Engineering an antibody Fv against a bacterial helix-turn-helix transcriptional regulator

The target was a bacterial helix-turn-helix transcriptional regulator: MDAFEKVLGRVIAQRRKTVGMSQEAVAFRCKLHPTYISQLERGLKSPTIRVLRLIAEALDTSASELLMAAESEGANRPVDE

The starting Fv, numbered sequentially along each of its heavy and light chains, was: VH: QVQLVQSGAEVKKPGSSVKVSCKASGGSISNSIISWVRQAPGQGLEYLGEVVPIYDFLNYNKKFKGRVTITADKSTSTAYMELSSLRSEDTAVYYCARSDIIGDDTDGPFEYWGQGTMVTVSS VL: DVVMTQSPLSLPVTLGQPASISCRSSQSRGFDIDYIHLNWFQQRPGQSPRRLIYKNSNRDSGVPDRFSGSGSGTDFTLKISRVEAEDVGVYYCMQDYLFRYTFGQGTKLEIK

This is the structural model for those sequences.
């Protein structure tokens, strides 16, 4: 559980950097607080499906693409340091 | 009162580029959304893209496949739109439009409009 | 890939009579319906566009109260309760979905 949110947060952060957006820009587009985006990328929040879809839209991708990337990374690295 | 003043009309050859400016009078554009919309003769309105300078946020209409570049200079309160690889169908009036961010929201998009800039692309 | 369709495309109206313009989205957004806002713009002959209505139903400052907007989701309407001579021009709807903007094709209002 905690490992998945951490992996998903990293996947989102990597996509955001790839498309060249700041956390503040993503938050503005999604009508979310920048603190929430920061916490989500650090694995401290589990987003709702609706929030995940809004973030994916802001990053020119889909929730399914983000989840697929997170599940693929998680399959290669079990929960541990 | 906020006014948007655009640069003058331009005549361009196909394959060249055009850069249109949009200067906001009476204040900073840092907390503004500056958008670009065009209208070909006798046709409707078409969105090109926008910039939000405070967030370094850029948004483009995918139709233009990277031919549009939008920038802003906060120190001069001026936004720019550059359209490259011009074609005859790019002949249009180009408008800038502005909405101000109050807190974390706006009173909707395209609140104030510039006077328009005619760009003619002829072979 | 949303298409906004206005109806009618040409609207001849007798002075003092009501007018109604419909704007319909080609797609429902399902989960995101609360983030869909419709805006209405007027373009008088030879002028820049002017915003009339933002966020479905809010009139801009200086817009007469004979203009009203309504609707949500996929179906939206601009109404003019009593058409005046200065209302001649082209009217555009525009959907705003999380800063993705799509204009309708326009409705030309004329006095017959």
């Amino acid at each position: 559980m905690d490992a998945f949110e951490k992996v998903l947060g990293r996947v989102i952060a990597q996509r955001r950097k790839t498309v060249g957006m700041s956390q503040e820009a993503v938050a503005f587009r999604c009508k979310l607080h920048p603190t929430y985006i920061s916490q989500l990328e650090r694995g401290l929040k589990s987003p709702t499906i609706r929030v995940l879809r809004l973030i994916a839209e802001a990053l020119d991708t889909s929730a399914s693409e983000l989840l697929m990337a997170a599940e693929s990374e998680g399959a290669n690295r079990p929960v541990d340091e | 009162q906020v006014q948007l003043v655009q640069s003058g009309a331009e005549v361009k050859k196909p394959g060249s580029s055009v850069k249109v400016s949009c200067k906001a009078s009476g204040g900073s554009i840092s907390n503004s959304i500056i958008s670009w919309v065009r209208q070909a003769p006798g046709q409707g309105l078409e969105y090109l893209g926008e910039v939000v300078p405070i967030y370094d946020f850029l948004n483009y209409n995918k139709k233009f496949k990277g031919r549009v570049t939008i920038t802003a200079d906060k120190s001069t309160s001026t936004a720019y739109m550059e359209l490259s690889s011009l074609r005859s169908e790019d002949t249009a009036v180009y408008y800038c439009a502005r909405s101000d961010i109050i807190g974390d929201d706006t009173d909707g998009p395209f609140e104030y409009w510039g006077q328009g800039t005619m760009v003619t692309v002829s072979s | 890939d949303v298409v906004m369709t206005q109806s009618p495309l040409s609207l001849p109206v007798t002075l003092g009579q009501p007018a109604s313009i419909s704007c319909r989205s080609s797609q429902s957004r399902g989960f995101d319906i609360d983030y869909i806002h419709l805006n209405w713009f007027q373009q008088r002959p030879g002028q820049s566009p002017r915003r009339l209505i933002y966020k479905n139903s809010n009139r801009d400052s200086g817009v007469p109260d004979r203009f009203s907007g309504s609707g949500s989701g996929t179906d939206f309407t601009l109404k003019i309760s009593r058409v005046e001579a200065e209302d001649v021009g082209v009217y555009y709807c525009m959907q705003d979905y999380l800063f993705r903007y799509t204009f309708g094709q326009g409705t030309k209002l004329e006095i017959k």

All structures and effects on binding described here were predicted by computation, not measured in a laboratory.

The first variant carried light Y35V/Y97Q, and its complex was predicted to be less stable than that of the starting template. Light Tyr35, in CDR-L1, had rested against target Arg50 and Leu54, and light Tyr97, in CDR-L3, against target Glu57. The variant could not be placed reliably on the target. Losing two broad rings probably removed support along this helix, although the swaps could not be judged separately.

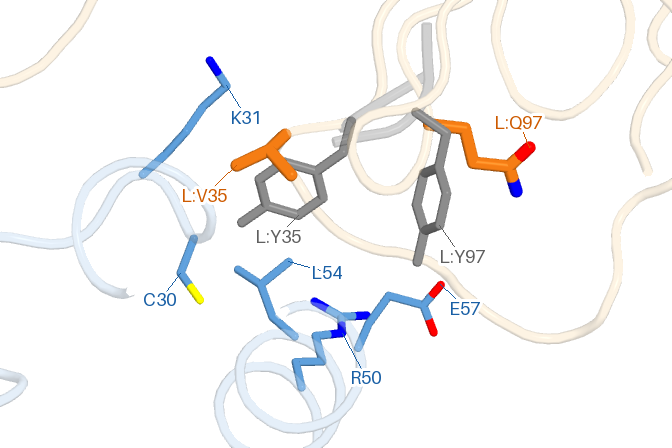
Light Y35V/Y97Q, with old side chains in gray, new ones in orange, and target residues including Arg50, Leu54 and Glu57 in blue. Dashes in these pictures mark polar contacts in a single prediction; the text follows the consensus of the predictions, so the two can differ.

When light Y35L/L98Y was introduced into the template, predicted binding weakened. Light Tyr35 again lost its ring, while a bulkier residue replaced light Leu98 in CDR-L3, which had touched target Leu54 and made a backbone hydrogen bond to target Arg29. The new binding arrangement was uncertain, so a poorer fit around target Leu54 was only a plausible explanation.

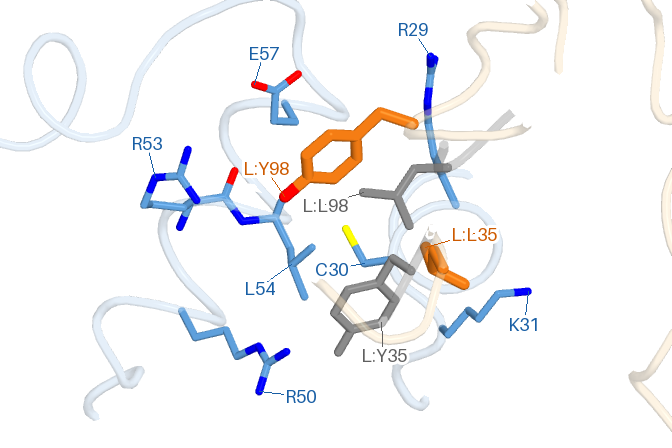
Light Y35L/L98Y, laid onto the template's pose, near target Arg29, Arg50 and Leu54.

The light L98K/F99M variant was predicted to bind less strongly than the template. Besides exchanging light Leu98, it removed the ring of light Phe99, which had lain against target Phe28 and Arg29. No dependable placement emerged. A lysine may have been unwelcome between the hydrophobic target Leu54 and the positive target Arg29. The starting design remained the template.

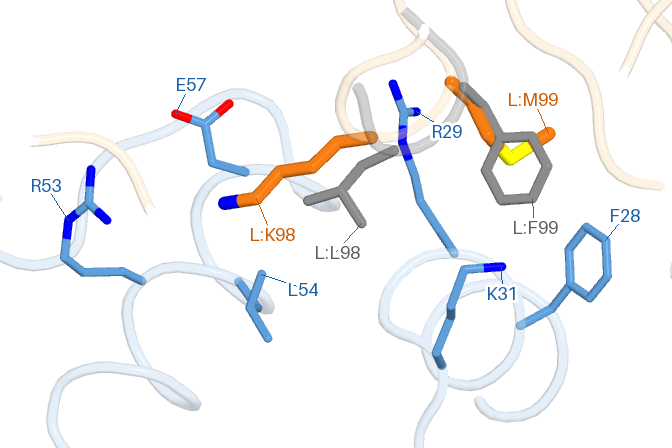
Light L98K/F99M, laid onto the template's pose, near target Phe28, Arg29 and Leu54.

After heavy I33M/D104Y, the binder showed a large gain in predicted affinity. Heavy Asp104, in CDR-H3, had made no lasting contact, whereas the tyrosine lay against His33 and Pro34 in a target loop and hydrogen-bonded to that histidine. In CDR-H1, heavy Ile33 had only grazed target Phe28, and the methionine found no consistent partner. Elsewhere, heavy Tyr55 gained a backbone hydrogen bond with target Ala25, and heavy Lys62 took over the salt bridge to target Asp60 from light Arg100, which also lost its bond to the backbone of target Glu57. Aromatic rings pack well against histidine and proline, making the tyrosine the likelier contributor, but neither swap was tested alone. This variant became the template.

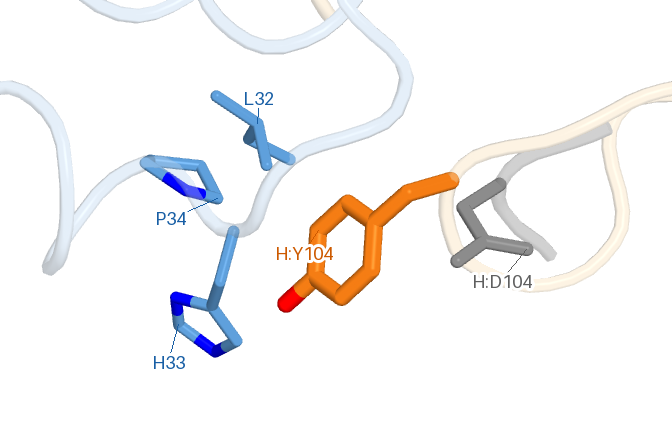
Heavy D104Y beside target Leu32, His33 and Pro34.

With heavy D105T/light F99T, the binder was expected to hold the target more tightly. In CDR-H3, heavy Thr105 gave up the aspartate's salt bridge to target Lys31 and merely brushed the surface. Light Thr99 traded ring packing for a hydrogen bond to target Arg29, a suitable partner for a hydroxyl. Heavy Met33, heavy Tyr104 and light Tyr97 picked up contacts with target Phe28, Leu32 and Glu57, respectively, while heavy Ile101 left target Phe28 and heavy Tyr104 lost its hydrogen bond. The gains apparently outweighed the losses, and both swaps were carried forward.

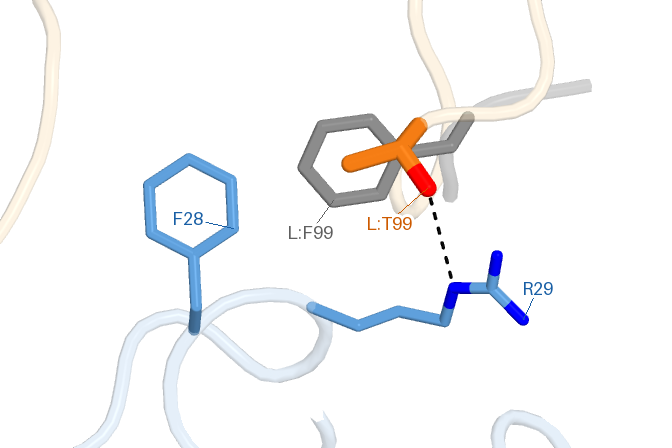
Light F99T beside target Phe28 and Arg29.

Once the binder acquired heavy V52L, the modelled complex was more stable. Both valine and leucine at this CDR-H2 position touched target Phe28, but the longer leucine may have fitted its ring more closely. Light Leu98 also reached target Ala58, and light Arg100 no longer sat near the like-charged target Arg29, although heavy Tyr104 lost touch with target Leu32. The swap joined the template.

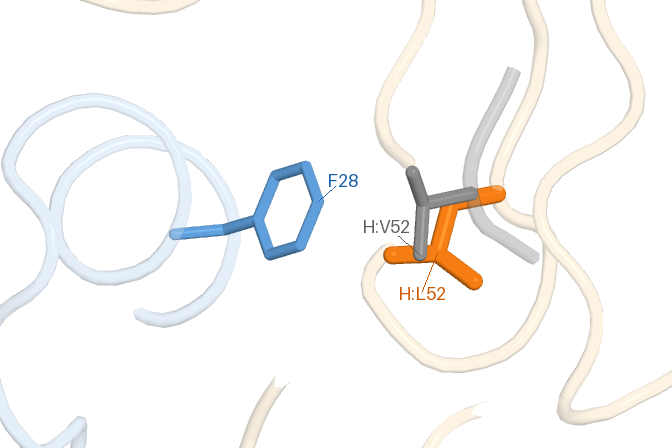
Heavy V52L beside target Phe28.

Introducing heavy Y55H into the template weakened computed binding. Like the tyrosine, the CDR-H2 histidine made a backbone hydrogen bond to target Ser22 and lay against target Glu24 and Phe28, so the local contacts did not explain the result. The cost may have arisen further away, where light Leu98 lost target Ala58 and light Arg100 again approached target Arg29, even though heavy Tyr104 regained target Leu32.

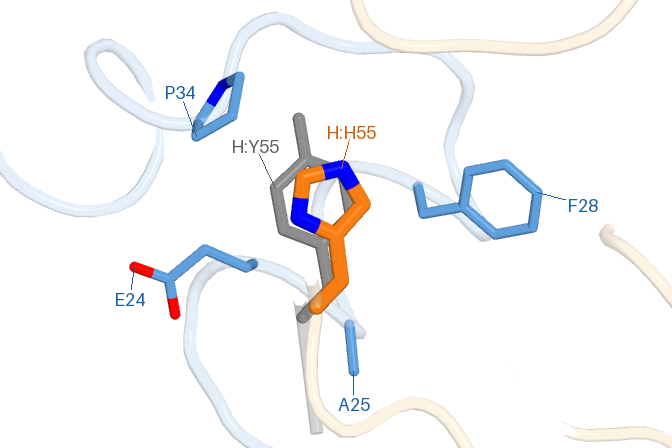
Heavy Y55H beside target Glu24, Ala25, Phe28 and Pro34.

The light L98I/R100D variant was predicted to bind far less strongly than the template. Light Leu98 had nestled among target Arg29, Cys30, Leu54, Glu57 and Ala58. Light Arg100, also in CDR-L3, had formed salt bridges with target Glu57 and Asp60 and a hydrogen bond to the former's backbone. The variant's position on the target was unresolved. An aspartate facing these acids was probably repelled, and the differently branched isoleucine may have added to the cost.

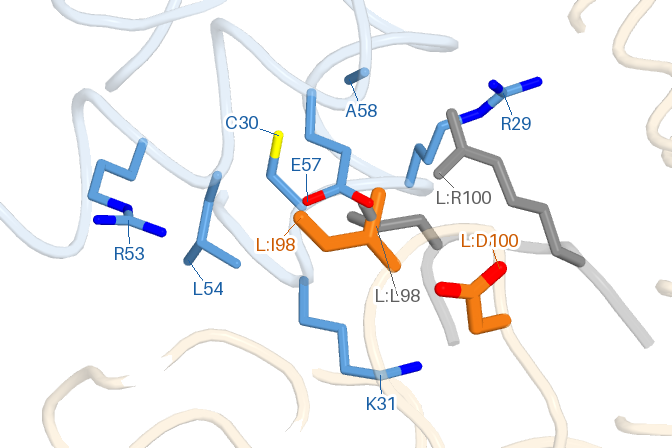
Light L98I/R100D among target residues including Arg29, Leu54, Glu57 and Ala58.

After light D34N/Y97T, the binder showed a large loss in predicted affinity. Light Asp34, in CDR-L1, had paired with target Arg50 in the starting design but had no regular partner in this template. Light Tyr97 had covered target Leu54 and Glu57 and hydrogen-bonded to the latter. Threonine was probably too short to do the same, but the paired swaps and the lack of a trustworthy model of the complex left this uncertain.

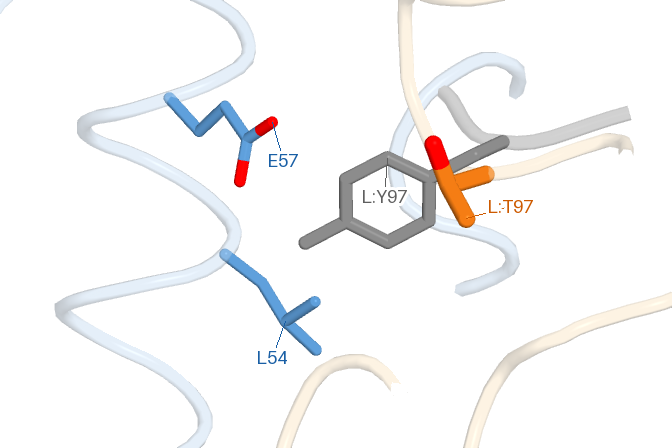
Light Y97T beside target Leu54 and Glu57.

With heavy F57Y/light D96S, the binder was expected to hold the target much less tightly. In CDR-H2, heavy Tyr57 kept the phenylalanine's contacts with target Ala25 and Phe28 but lost target Arg29. In CDR-L3, light Ser96 offered nothing in place of the aspartate's salt bridge to target Lys31. Either loss could have mattered, and renewed contact between heavy Tyr104 and target Leu32 evidently did not compensate.

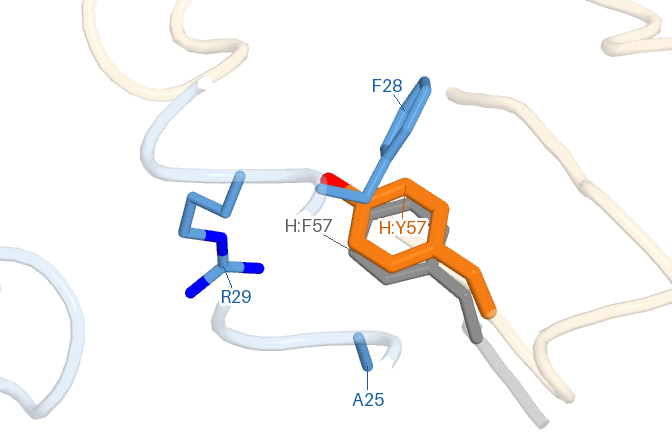
Heavy F57Y beside target Ala25, Phe28 and Arg29.

When the binder acquired heavy T106R, the modelled complex was far less stable. Both residues touched target Phe28 from CDR-H3, but the surroundings shifted: heavy Ile101 met that ring while heavy Phe57 lost it. Light Leu98 also left target Ala58, and light Arg100 drew near target Arg29. A long, charged side chain seemed to disturb a largely hydrophobic cluster that had accommodated the compact threonine.

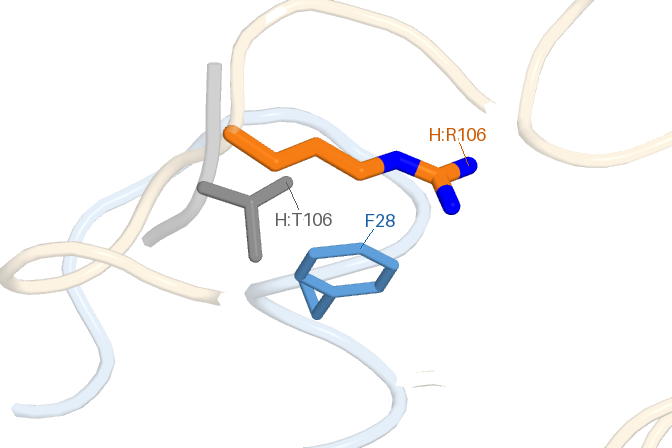
Heavy T106R beside target Phe28.

Introducing light G30F/T99K into the template greatly weakened predicted binding. Neither glycine nor phenylalanine at light position 30, in CDR-L1, engaged the target consistently. Light Lys99 still lay against target Phe28 and Arg29 but lacked the threonine's hydrogen bond, and its positive charge may have been repelled by that arginine. Light Tyr35 also lost target Leu54, and light Arg100 its salt bridge to target Glu57. An indirect effect of light Phe30 could not be excluded.

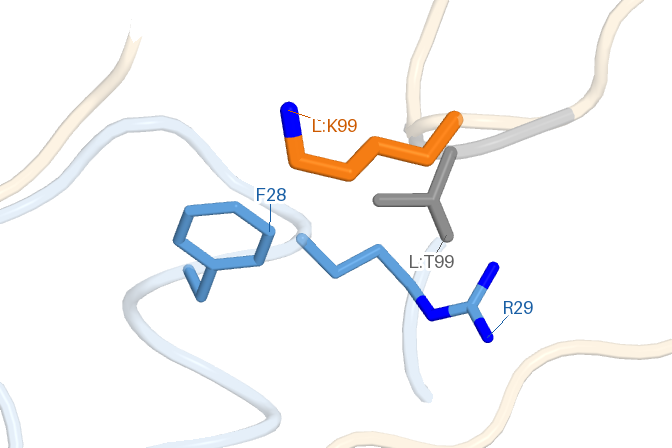
Light T99K beside target Phe28 and Arg29.

The light T99R/R100E variant was computed to bind far less strongly than the template. Light Arg99 touched target Phe28, Arg29 and Lys31, and its hydrogen bond went to the backbone of target Phe28 instead of to target Arg29. Light Glu100 formed a salt bridge with target Arg29, abandoning target Glu57 and Asp60. Light His37 exchanged packing for a hydrogen bond with target Lys31, and light Leu98 lost target Ala58. The new polar contacts were apparently poor substitutes for the old ones.

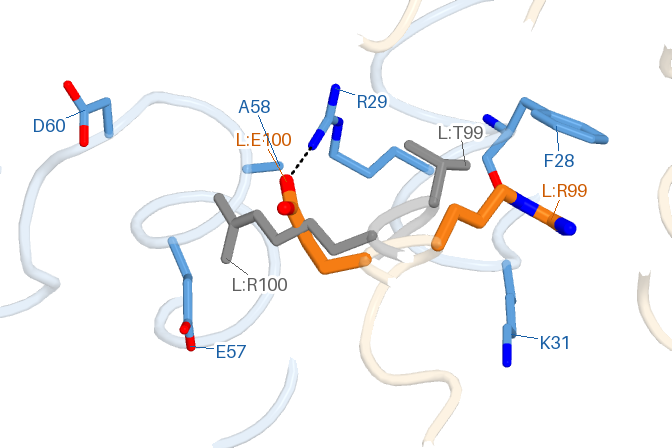
Light T99R/R100E among target residues including Phe28, Arg29, Glu57 and Asp60.

After light R100T, predicted affinity fell sharply relative to the template. The threonine kept none of the arginine's bonds to target Glu57 and Asp60, and neighbouring light Thr99 lost both its hydrogen bond and its packing with target Arg29. This single swap isolated the value of light Arg100: its reach and positive charge appeared to secure the acidic patch and steady the adjacent part of CDR-L3.

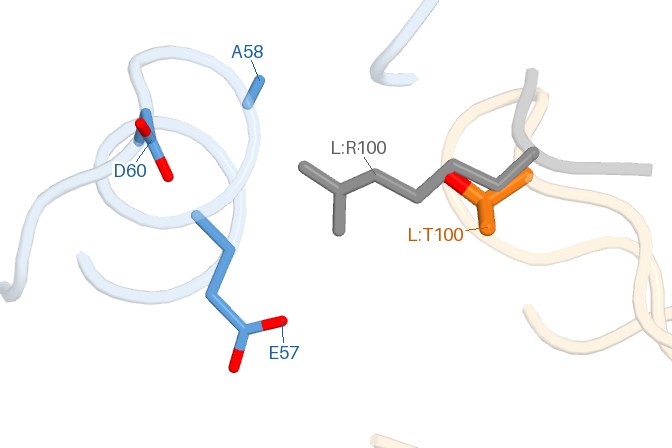
Light R100T beside target Glu57, Ala58 and Asp60.

With light H37W, the binder was expected to hold the target about as tightly as before. Histidine and tryptophan at this CDR-L1 position both leaned against target Lys31. There seemed to be room for the larger ring, but it found no additional partner, and the template was retained.

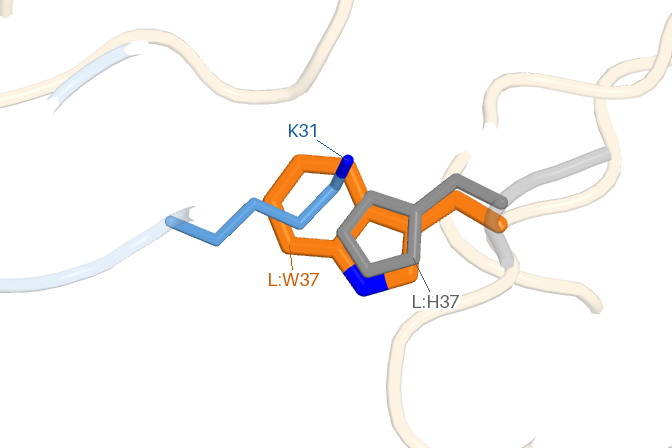
Light H37W beside target Lys31.

The best design overall carried heavy I33M/V52L/D104Y/D105T and light F99T. Its interface was modelled with confidence, and it was predicted to bind far better than the starting Fv.

Its sequence was: VH: QVQLVQSGAEVKKPGSSVKVSCKASGGSISNSMISWVRQAPGQGLEYLGEVLPIYDFLNYNKKFKGRVTITADKSTSTAYMELSSLRSEDTAVYYCARSDIIGYTTDGPFEYWGQGTMVTVSS VL: DVVMTQSPLSLPVTLGQPASISCRSSQSRGFDIDYIHLNWFQQRPGQSPRRLIYKNSNRDSGVPDRFSGSGSGTDFTLKISRVEAEDVGVYYCMQDYLTRYTFGQGTKLEIK

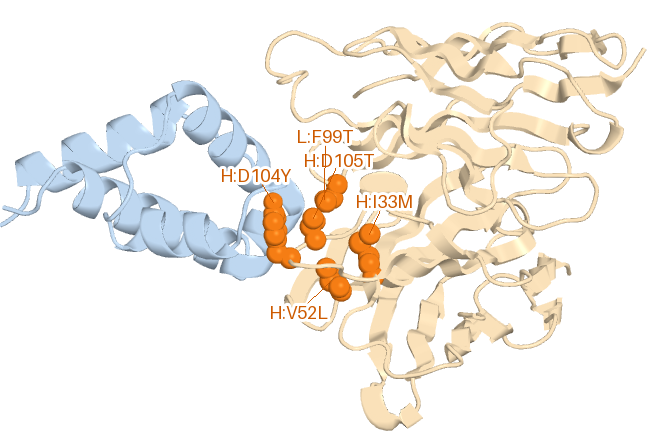
The whole final complex, with the target in pale blue, the binder in pale orange, and side chains that differ from the start as orange spheres.

Taken together, the predictions favored a close, uncharged surround for target Phe28, supplied by heavy Met33, Leu52, Tyr55, Phe57 and Thr106. Single swaps in the heavy chain supported leucine over valine at 52, tyrosine over histidine at 55, and threonine over arginine at 106. Paired swaps suggested an aromatic ring at heavy 104 for target His33 and Pro34, and a small, neutral hydrogen-bonding residue at light 99 for target Arg29. The salt bridge from heavy 105 appeared dispensable.

Across the rest of the light chain, the predictions most clearly favored arginine at 100, facing target Glu57 and Asp60. On the weaker evidence of paired swaps, they also favored keeping light Tyr35, Tyr97 and Leu98 around target Leu54, and light Asp96 opposite target Lys31, while light 37 accepted either ring tried. The changes to avoid were shortening light Arg100 or reversing its charge, trimming the light-chain tyrosines at the interface, and placing long, positive side chains at light 98, light 99 or heavy 106, close to target Phe28 and Arg29.